The target is the crAss001_48 related protein from Limosilactobacillus oris.

Target sequence: MSAKETVNDFIQGVKAGKYEVVASTVDTFSGQPEFTFTVNVKKDLELLERLEDEFNDLSEKRERLDRFMSKNVFAGLSQEERYAMFRQHDGMTDYMVALNKRIELIKKRSIQQF

Starting antibody Fv, numbered sequentially along each chain: VH: QVQLQESGPGLVKPSETLSLTCTVSGGSFRIIIYPWGWIRQPPGKGLEWIGSIYSDGVTEYNPSLKSRVTISVDTSKNQFSLKMNSMTAADTAVYYCARLERKRHGDSDQYSRSLFAYWGQGTLVTVSS VL: QSALTQPPSVSGAPGQRVAISCTGSSAKIGPDYDVHWYQQLPRTAPKLLIYGNNQRASGVPDRFSGSQSGTSASLVITGLQPEDEADYFCQSSGYDIDDTVFGTGTKVTVL

Backbone model:
């Protein structure tokens, strides 16, 4: 892609809402100005928002479960019930770890520079 | 391999406030996924639990220390912190941060009660005039 | 709160058996509680050794064993080795996290 095509893609993408400009910098260390525009791709922003919402919702549900498991009434349940809830909590924790990893990977790929 | 590192001043004057920070690294996870704790050990003595902080920001403190302890979390830096007011010579100790965990018994469905699975290296805090 | 009581020290020759007791001054050891054990080598942080009364942590040799009966818990080291010379701490834990209490610690000396 030529430099003119790249600049046009950037301009059209910003105008169409495909890119969200989140930073702009200039670097003159090399003896000539180098301009950088950092953008987020909108589709990845939408996916990130959905994954963040899912992570937070799961976190809230796990916190409620954790509160119940810390009470005396929990200690009075059958062993089978208590162990099932520990397994549920452990599974929710693993799910949160996986969601966080997906979020990190998408953040890394969603940042583009022009 | 999760790693924990305590940081803060090694010397605190009597009546002043101790402020320590634990930085968590070595994993792809947010600090709020796990509960965390602070434990101290006076020189040549045993371990004393100070307090813990959970994913929802709720804190639990050792009743003997509760009036002067605050634990907080900074999710943007993957850090959690200890503040302890009104320090005295009796508070001279090595301070450890640690991660709480409920551990599965082998491959069974049984789980332990909470324990401290990963510990920082510890930092000596001396209270002296 | 009150620490769990442990003997200050125990000693044994290489190959011998030593046992460390852990007793609750406020009955923090019983059916509703777990006892965990930590090994602390000189100038290092504690390391999880035994959890859930009798479960060995990953990499812990089978010469270490734990048990709980009544209001007392015990850590046993058989076939004592020079590298077992360390401080050992018990911890009691209930369903409520503010039920966390450590023992006073035991120094194991290998003669």
């Amino acid at each position: 892609m030529s430099a003119k095509e790249t600049v046009n893609d950037f301009i059209q993408g910003v105008k169409a809402g495909k890119y969200e400009v989140v930073a702009s910098t200039v670097d003159t260390f090399s003896g000539q100005p180098e301009f950088t525009f950092t953008v987020n791709v909108k589709k990845d922003l939408e996916l990130l928002e959905r994954l963040e919402d899912e992570f937070n919702d799961l976190s809230e549900k796990r916190e409620r479960l954790d509160r119940f498991m810390s009470k005396n009434v929990f200690a009075g349940l059958s062993q089978e019930e208590r162990y099932a809830m520990f397994r549920q909590h452990d599974g929710m924790t693993d799910y949160m770890v996986a969601l966080n990893k997906r979020i990190e990977l998408i953040k890394k790929r969603s940042i583009q520079q022009f | 391999q999760v790693q924990l590192q305590e940081s803060g001043p090694g010397l605190v004057k009597p009546s002043e406030t101790l402020s320590l920070t634990c930085t968590v690294s070595g994993g792809s996870f947010r600090i709020i996924i796990y509960p965390w704790g602070w434990i101290r050990q006076p020189p040549g003595k045993g371990l004393e639990w100070i307090g813990s902080i959970y994913s929802d920001g709720v804190t639990e403190y050792n009743p003997s220390l509760k009036s002067r302890v605050t634990i907080s979390v900074d999710t943007s830096k993957n850090q959690f912190s200890l503040k302890m007011n009104s320090m005295t010579a009796a508070d001279t100790a090595v301070y450890y941060c640690a991660r709480l965990e409920r551990k599965r018994h082998g491959d069974s469905d049984q789980y332990s009660r909470s324990l401290f699975a990963y510990w920082g290296q510890g930092t000596l805090v001396t209270v002296s005039s | 709160q009150s620490a769990l009581t442990q003997p200050p020290s125990v000693s044994g020759a290489p190959g011998q058996r030593v046992a460390i007791s852990c007793t609750g001054s406020s009955a923090k050891i019983g059916p509703d509680y777990d006892v965990h054990w930590y090994q602390q080598l000189p100038r290092t942080a504690p390391k999880l050794l035994i959890y859930g009364n009798n479960q060995r942590a990953s990499g812990v040799p089978d010469r270490f064993s734990g048990s709980q009966s009544g209001t007392s818990a015990s850590l046993v080291i058989t076939g004592l080795q020079p590298e077992d010379e360390a401080d050992y701490f018990c911890q009691s834990s209930g369903y409520d996290i503010d039920d966390t209490v450590f023992g006073t610690g035991t120094k194991v000396t290998v003669l």

All structures and changes in binding described here are computed predictions, not measurements.

## Variant 1

Editing V to I at VH position 58 and Y to L at VL position 95 is predicted to be neutral, so the starting design remains the baseline. VH I58 only grazes target R67. VL L95 gives up the tyrosine's packing against target F74 and hydrogen bond to R82, suggesting that neither is essential.

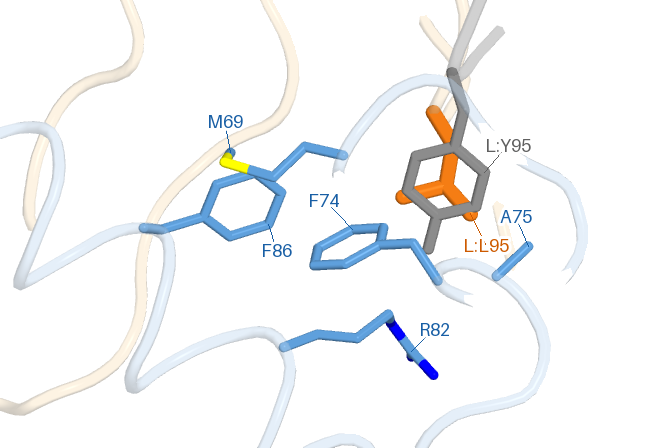
Y to L at VL position 95 near target F74, A75 and R82, with the old side chain gray, the new one orange and the target blue. Each close-up shows one of several predicted models, with close polar atoms joined by dashes; only those that persist from model to model count as bonds in the text.

## Variant 2

With R to L at VH position 30 and I to L at VH position 32, the variant is expected to be a much weaker binder. In the baseline, both residues rest against target F55, and VH R30 also bonds to target E52 and N100. The variant cannot be placed reliably, leaving the cause unresolved.

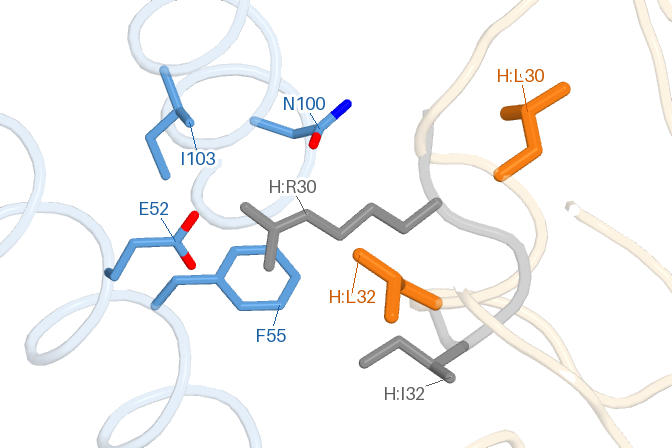
Leucine edits at VH positions 30 and 32, overlaid on the baseline pose near target E52, F55 and N100.

## Variant 3

Editing F to H at VH position 29 and I to K at VH position 32 is predicted to be strongly beneficial, and the variant becomes the baseline. VH H29 packs against target V97, whereas the phenylalanine made little contact. VH K32 retains packing with target F55, adding a hydrogen bond to N56 and a backbone bond to S59. Lysine plausibly suits this site because its hydrocarbon stem ends in a polar group, although either edit could drive the gain.

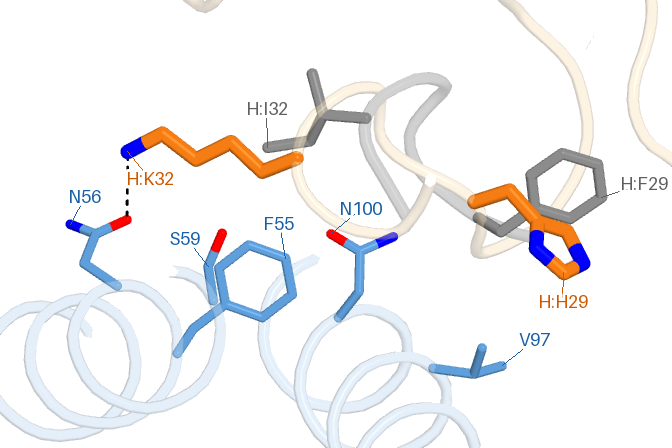
F to H at VH position 29 and I to K at 32, with target F55, N56, S59 and V97.

## Variant 4

For Y to M at VH position 54 and R to E at VH position 102, the predicted effect is strongly negative. Both original residues engage target D66, the tyrosine by a hydrogen bond and the arginine by a salt bridge. No reliable pose emerges, but glutamate beside that aspartate would probably be repelled.

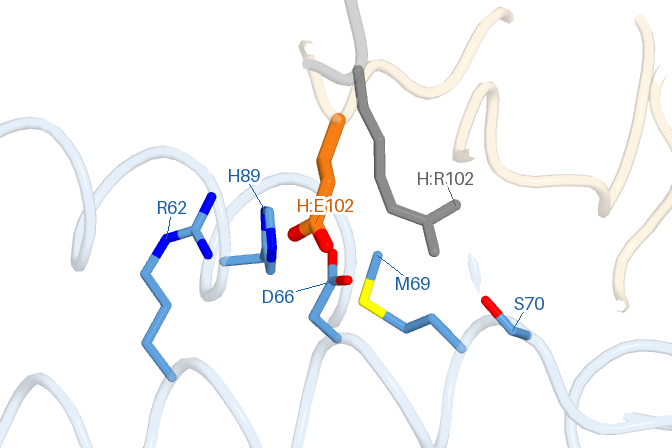
R to E at VH position 102, overlaid on the baseline pose near target D66, M69 and S70.

## Variant 5

Editing R to D at VH position 104 and Y to R at VH position 111 is predicted to be highly deleterious. Baseline VH Y111 lies against target F86, R87 and D90, hydrogen bonding to the last. The variant's placement is uncertain; losing this aromatic fit may outweigh any relief of repulsion between VH R104 and target R87.

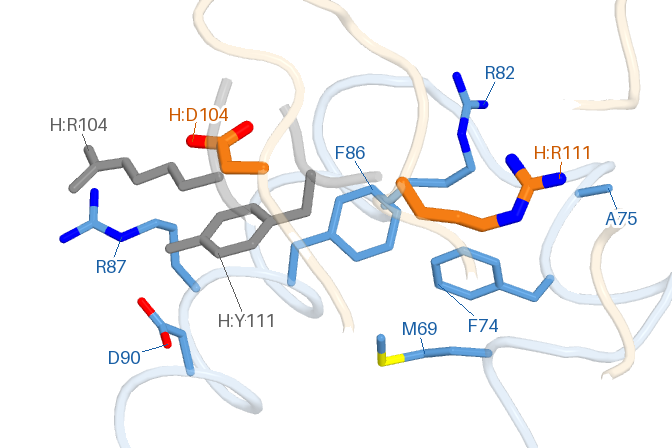
R to D at VH position 104 and Y to R at 111, overlaid on the baseline pose near target F86, R87 and D90.

## Variant 6

Combining R to F at VH position 30, V to I at VH position 58 and Y to L at VL position 95 is expected to give a stronger binder, which becomes the baseline. VH F30 loses the salt bridge to target E52 but makes a backbone hydrogen bond to N100. Nearby, VH G26 and S28 gain bonds to target N100, E104 and K107. VH I58 maintains packing with target R67, and VL L95 adds a backbone bond to target S70. The last two edits appear neutral in variant 1, which points to VH F30, though the baselines differ.

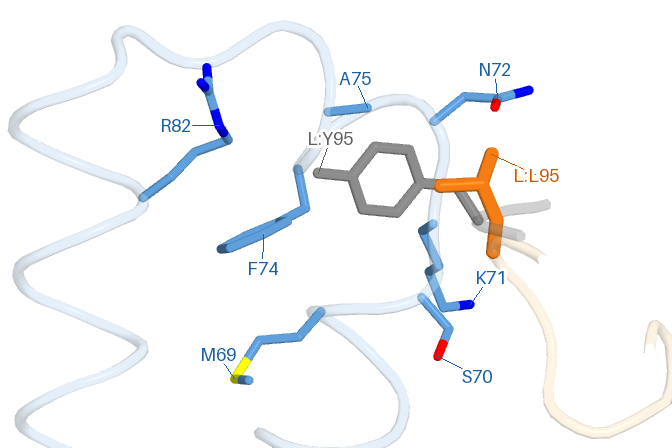
Y to L at VL position 95, with target S70, F74 and A75.

## Variant 7

The predicted effect of G to I at VH position 27 and L to R at VL position 95 is negligible, and neither is kept. VH I27, like glycine, only brushes target N100 and E104. VL R95 preserves the contacts with target S70 and A75, adding a hydrogen bond to N72 without evident net benefit.

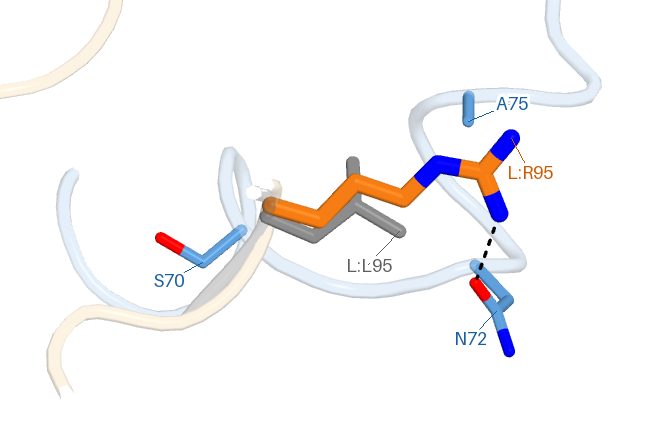
L to R at VL position 95, with target S70, N72 and A75.

## Variant 8

Editing E to D at VH position 60 and Q to D at VH position 110 is predicted to be beneficial, and both enter the baseline. VH D110 adds a hydrogen bond to the existing packing against target Y83, whose hydroxyl is a natural partner for a carboxylate. VH position 60 makes no lasting contact before or after, although an indirect contribution remains possible.

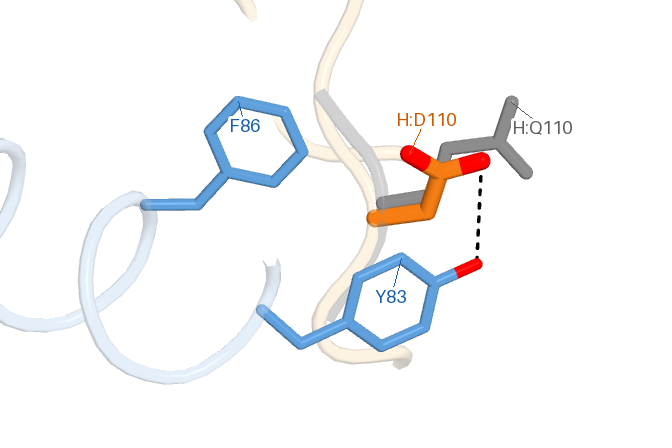
Q to D at VH position 110, with target Y83 and F86.

## Variant 9

With Y to K at VH position 54 and I to M at VH position 58, a weaker binder is expected. VH Y54 spans target E63, D66 and R67, whereas lysine scarcely reaches D66, and VH M58 loses contact with target R67. Flexible chains may cover this helical surface less well than the ring and branched chain they replace.

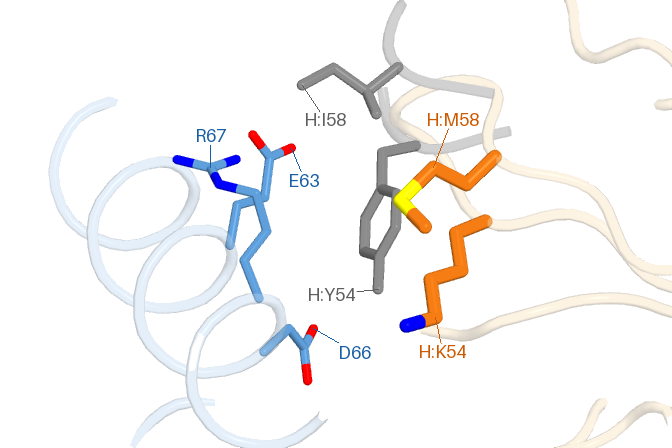
Y to K at VH position 54 and I to M at 58, with target E63, D66 and R67.

## Variant 10

Three VH edits, Y to L at position 54, R to D at position 102 and R to Y at position 104, have a strongly negative predicted effect. The complex cannot be modelled with confidence. As in variant 4, target D66 loses two partners and would face another acid, a likely but unisolated cause.

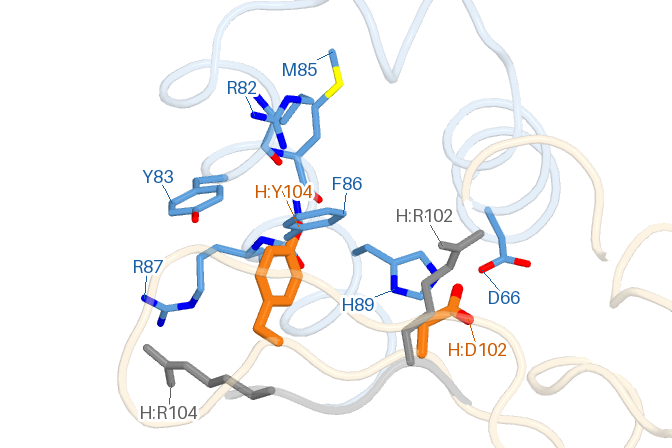
R to D at VH position 102 and R to Y at 104, overlaid on the baseline pose near target D66, Y83 and R87.

## Variant 11

Editing R to K at VH position 102 and L to H at VL position 95 is predicted to be highly deleterious. VH K102 keeps the salt bridge to target D66 but loses the bond to its backbone. VL H95 retains target A75 while losing S70, K71 and N72. Either loss may matter; arginine's broad head can bridge more acceptors than lysine's amine.

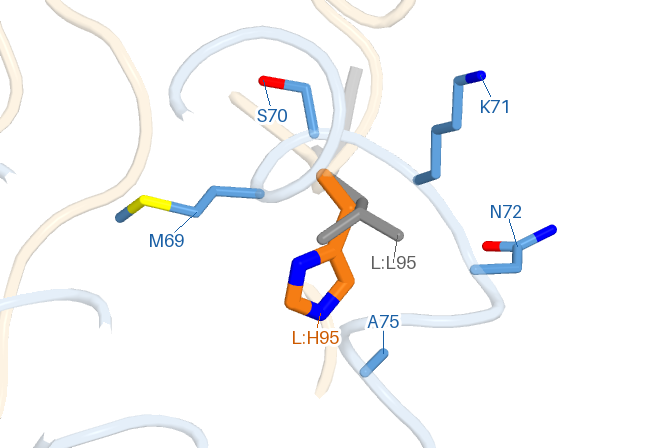
L to H at VL position 95, with target S70, K71, N72 and A75.

## Variant 12

The variant carrying D to N at VH position 56 and I to L at VH position 58 is expected to bind much more weakly. VH N56 replaces a like-charge approach to target E63 with a hydrogen bond, but forfeits the salt bridge to R67. VH L58 also disengages from target R67, suggesting that holding this arginine matters more than relieving the repulsion.

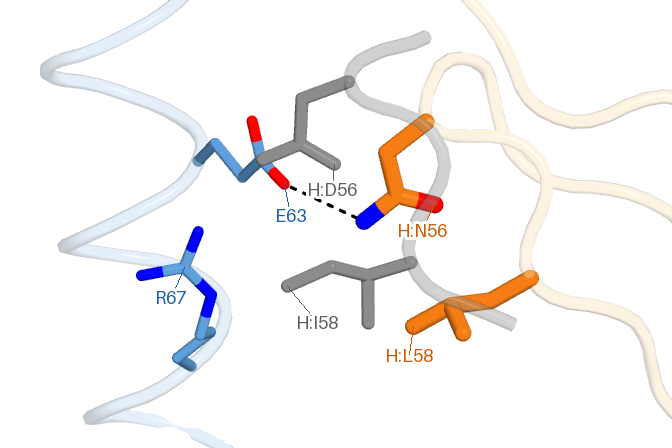
D to N at VH position 56 and I to L at 58, with target E63 and R67.

## Variant 13

In VH, D to W at position 56, R to Q at position 102 and D to E at position 109 are together predicted to be deleterious. These positions lose their salt bridges to target R67, D66 and R87, respectively. New packing by VH W56, and hydrogen bonds from VH Q102 to target H89 and D90, apparently do not fully compensate.

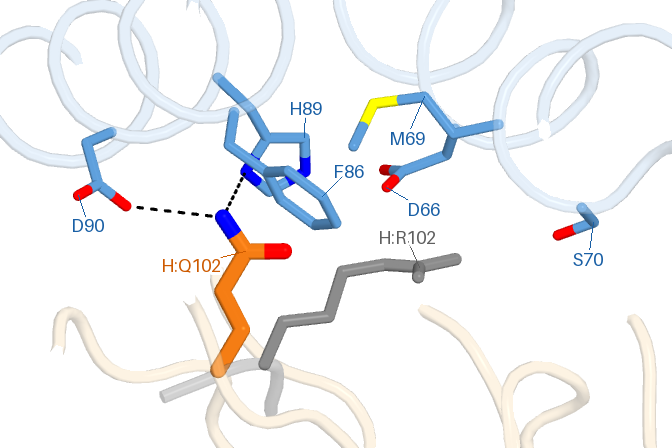
R to Q at VH position 102, with target D66, F86, H89 and D90.

## Variant 14

For the VH edits G to D at position 27, S to R at position 28 and D to N at position 109, the predicted effect is negative. VH D27 and R28 approach like charges at target E104 and K107, and the serine's hydrogen bonds disappear. VH N109 keeps its packing but cannot form the salt bridge to target R87. Each may contribute.

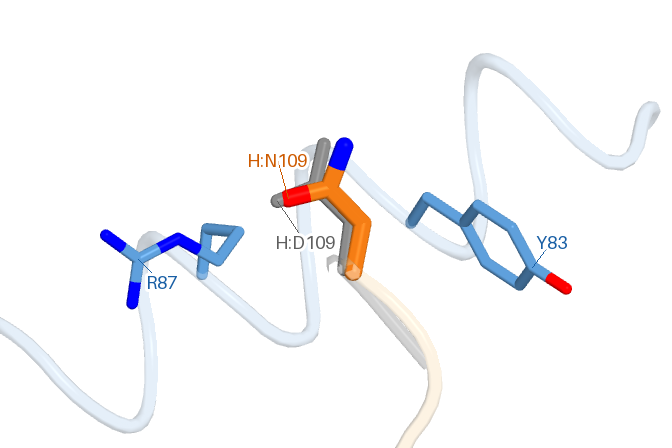
D to N at VH position 109, with target Y83 and R87.

## Variant 15

Editing R to T at VH position 102 and R to Y at VH position 104 is expected to yield a much weaker binder. The pose shifts, and the short VH T102 loses target D66, M69 and S70. That loss probably outweighs the packing and hydrogen bond that VH Y104 gains with target Y83.

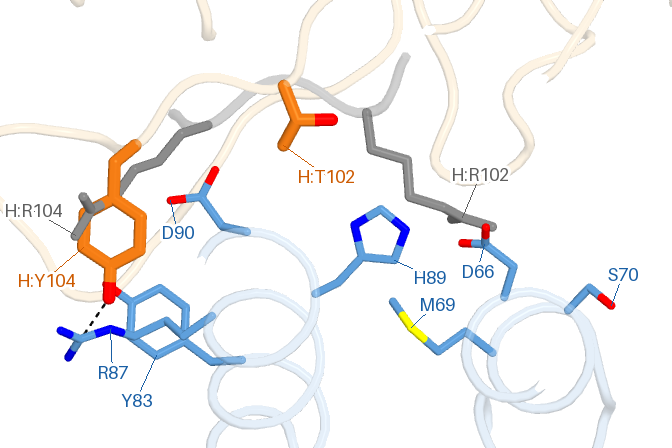
R to T at VH position 102 and R to Y at 104, with target D66, S70, Y83 and R87.

## Variant 16

Together, Y to F at VH position 54 and R to K at VH position 104 are predicted to be deleterious. VH K104 gains a hydrogen bond to target Y83, but VH F54 makes no persistent contact. The tyrosine hydroxyl may therefore anchor the ring through its bond to target D66.

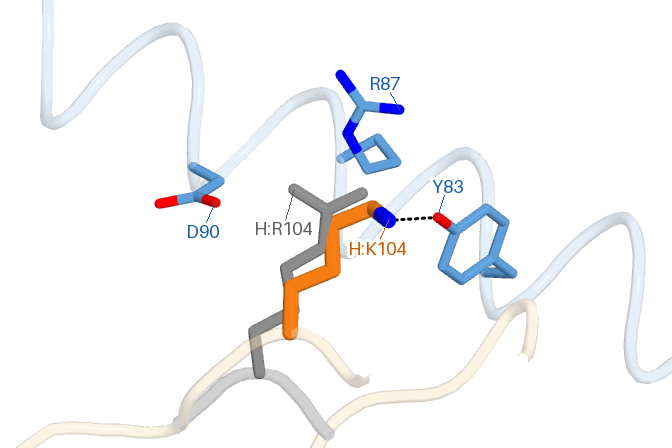
R to K at VH position 104, with target Y83, R87 and D90.

## Variant 17

Reverting K to I at VH position 32, D to Q at VH position 110 and L to Y at VL position 95 has a strongly negative predicted effect. Their hydrogen bonds to target N56, S59, Y83 and S70 vanish, and VH Y54 also releases target E63 and D66. This supports the three baseline residues as a group without ranking them.

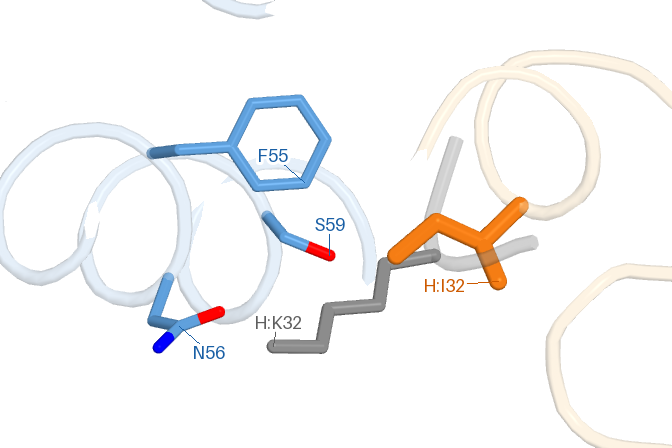
K to I at VH position 32, with target F55, N56 and S59.

## What the predictions favor

The best design is variant 8, expected to bind much more strongly than the start: VH: QVQLQESGPGLVKPSETLSLTCTVSGGSHFIKIYPWGWIRQPPGKGLEWIGSIYSDGITDYNPSLKSRVTISVDTSKNQFSLKMNSMTAADTAVYYCARLERKRHGDSDDYSRSLFAYWGQGTLVTVSS VL: QSALTQPPSVSGAPGQRVAISCTGSSAKIGPDYDVHWYQQLPRTAPKLLIYGNNQRASGVPDRFSGSQSGTSASLVITGLQPEDEADYFCQSSGLDIDDTVFGTGTKVTVL

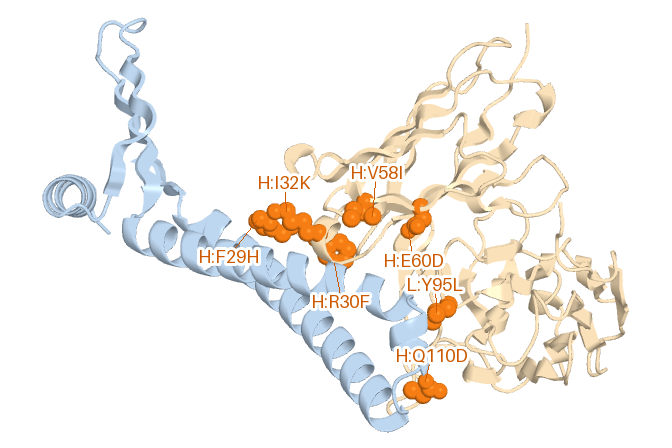
The final complex, with the target pale blue, the binder pale orange and side chains that differ from the start as orange spheres.

The predictions favor a binder that pairs with the charges along the target's helices, although individual roles are inferred from combined edits. Target D66 is best served by arginine at VH 102 and tyrosine at VH 54, and target R67 by aspartate at VH 56 beside a beta-branched residue at VH 58. Aspartates at VH 109 and 110 and tyrosine at VH 111 suit target Y83, F86, R87 and D90.

Around target F55, the favored combination is VH H29, F30 and K32 with the unchanged hydrophobic I33, while the small, polar VH S28 bonds to target E104 and K107. VL 95 accommodates leucine or arginine, both keeping a backbone bond to target S70.

The predictions argue against replacing VH Y54 or R102, removing the salt bridges to target R67 and R87, or placing like charges beside target E104 and K107. Even conservative edits warrant caution where they remove a hydrogen bond or charge pair.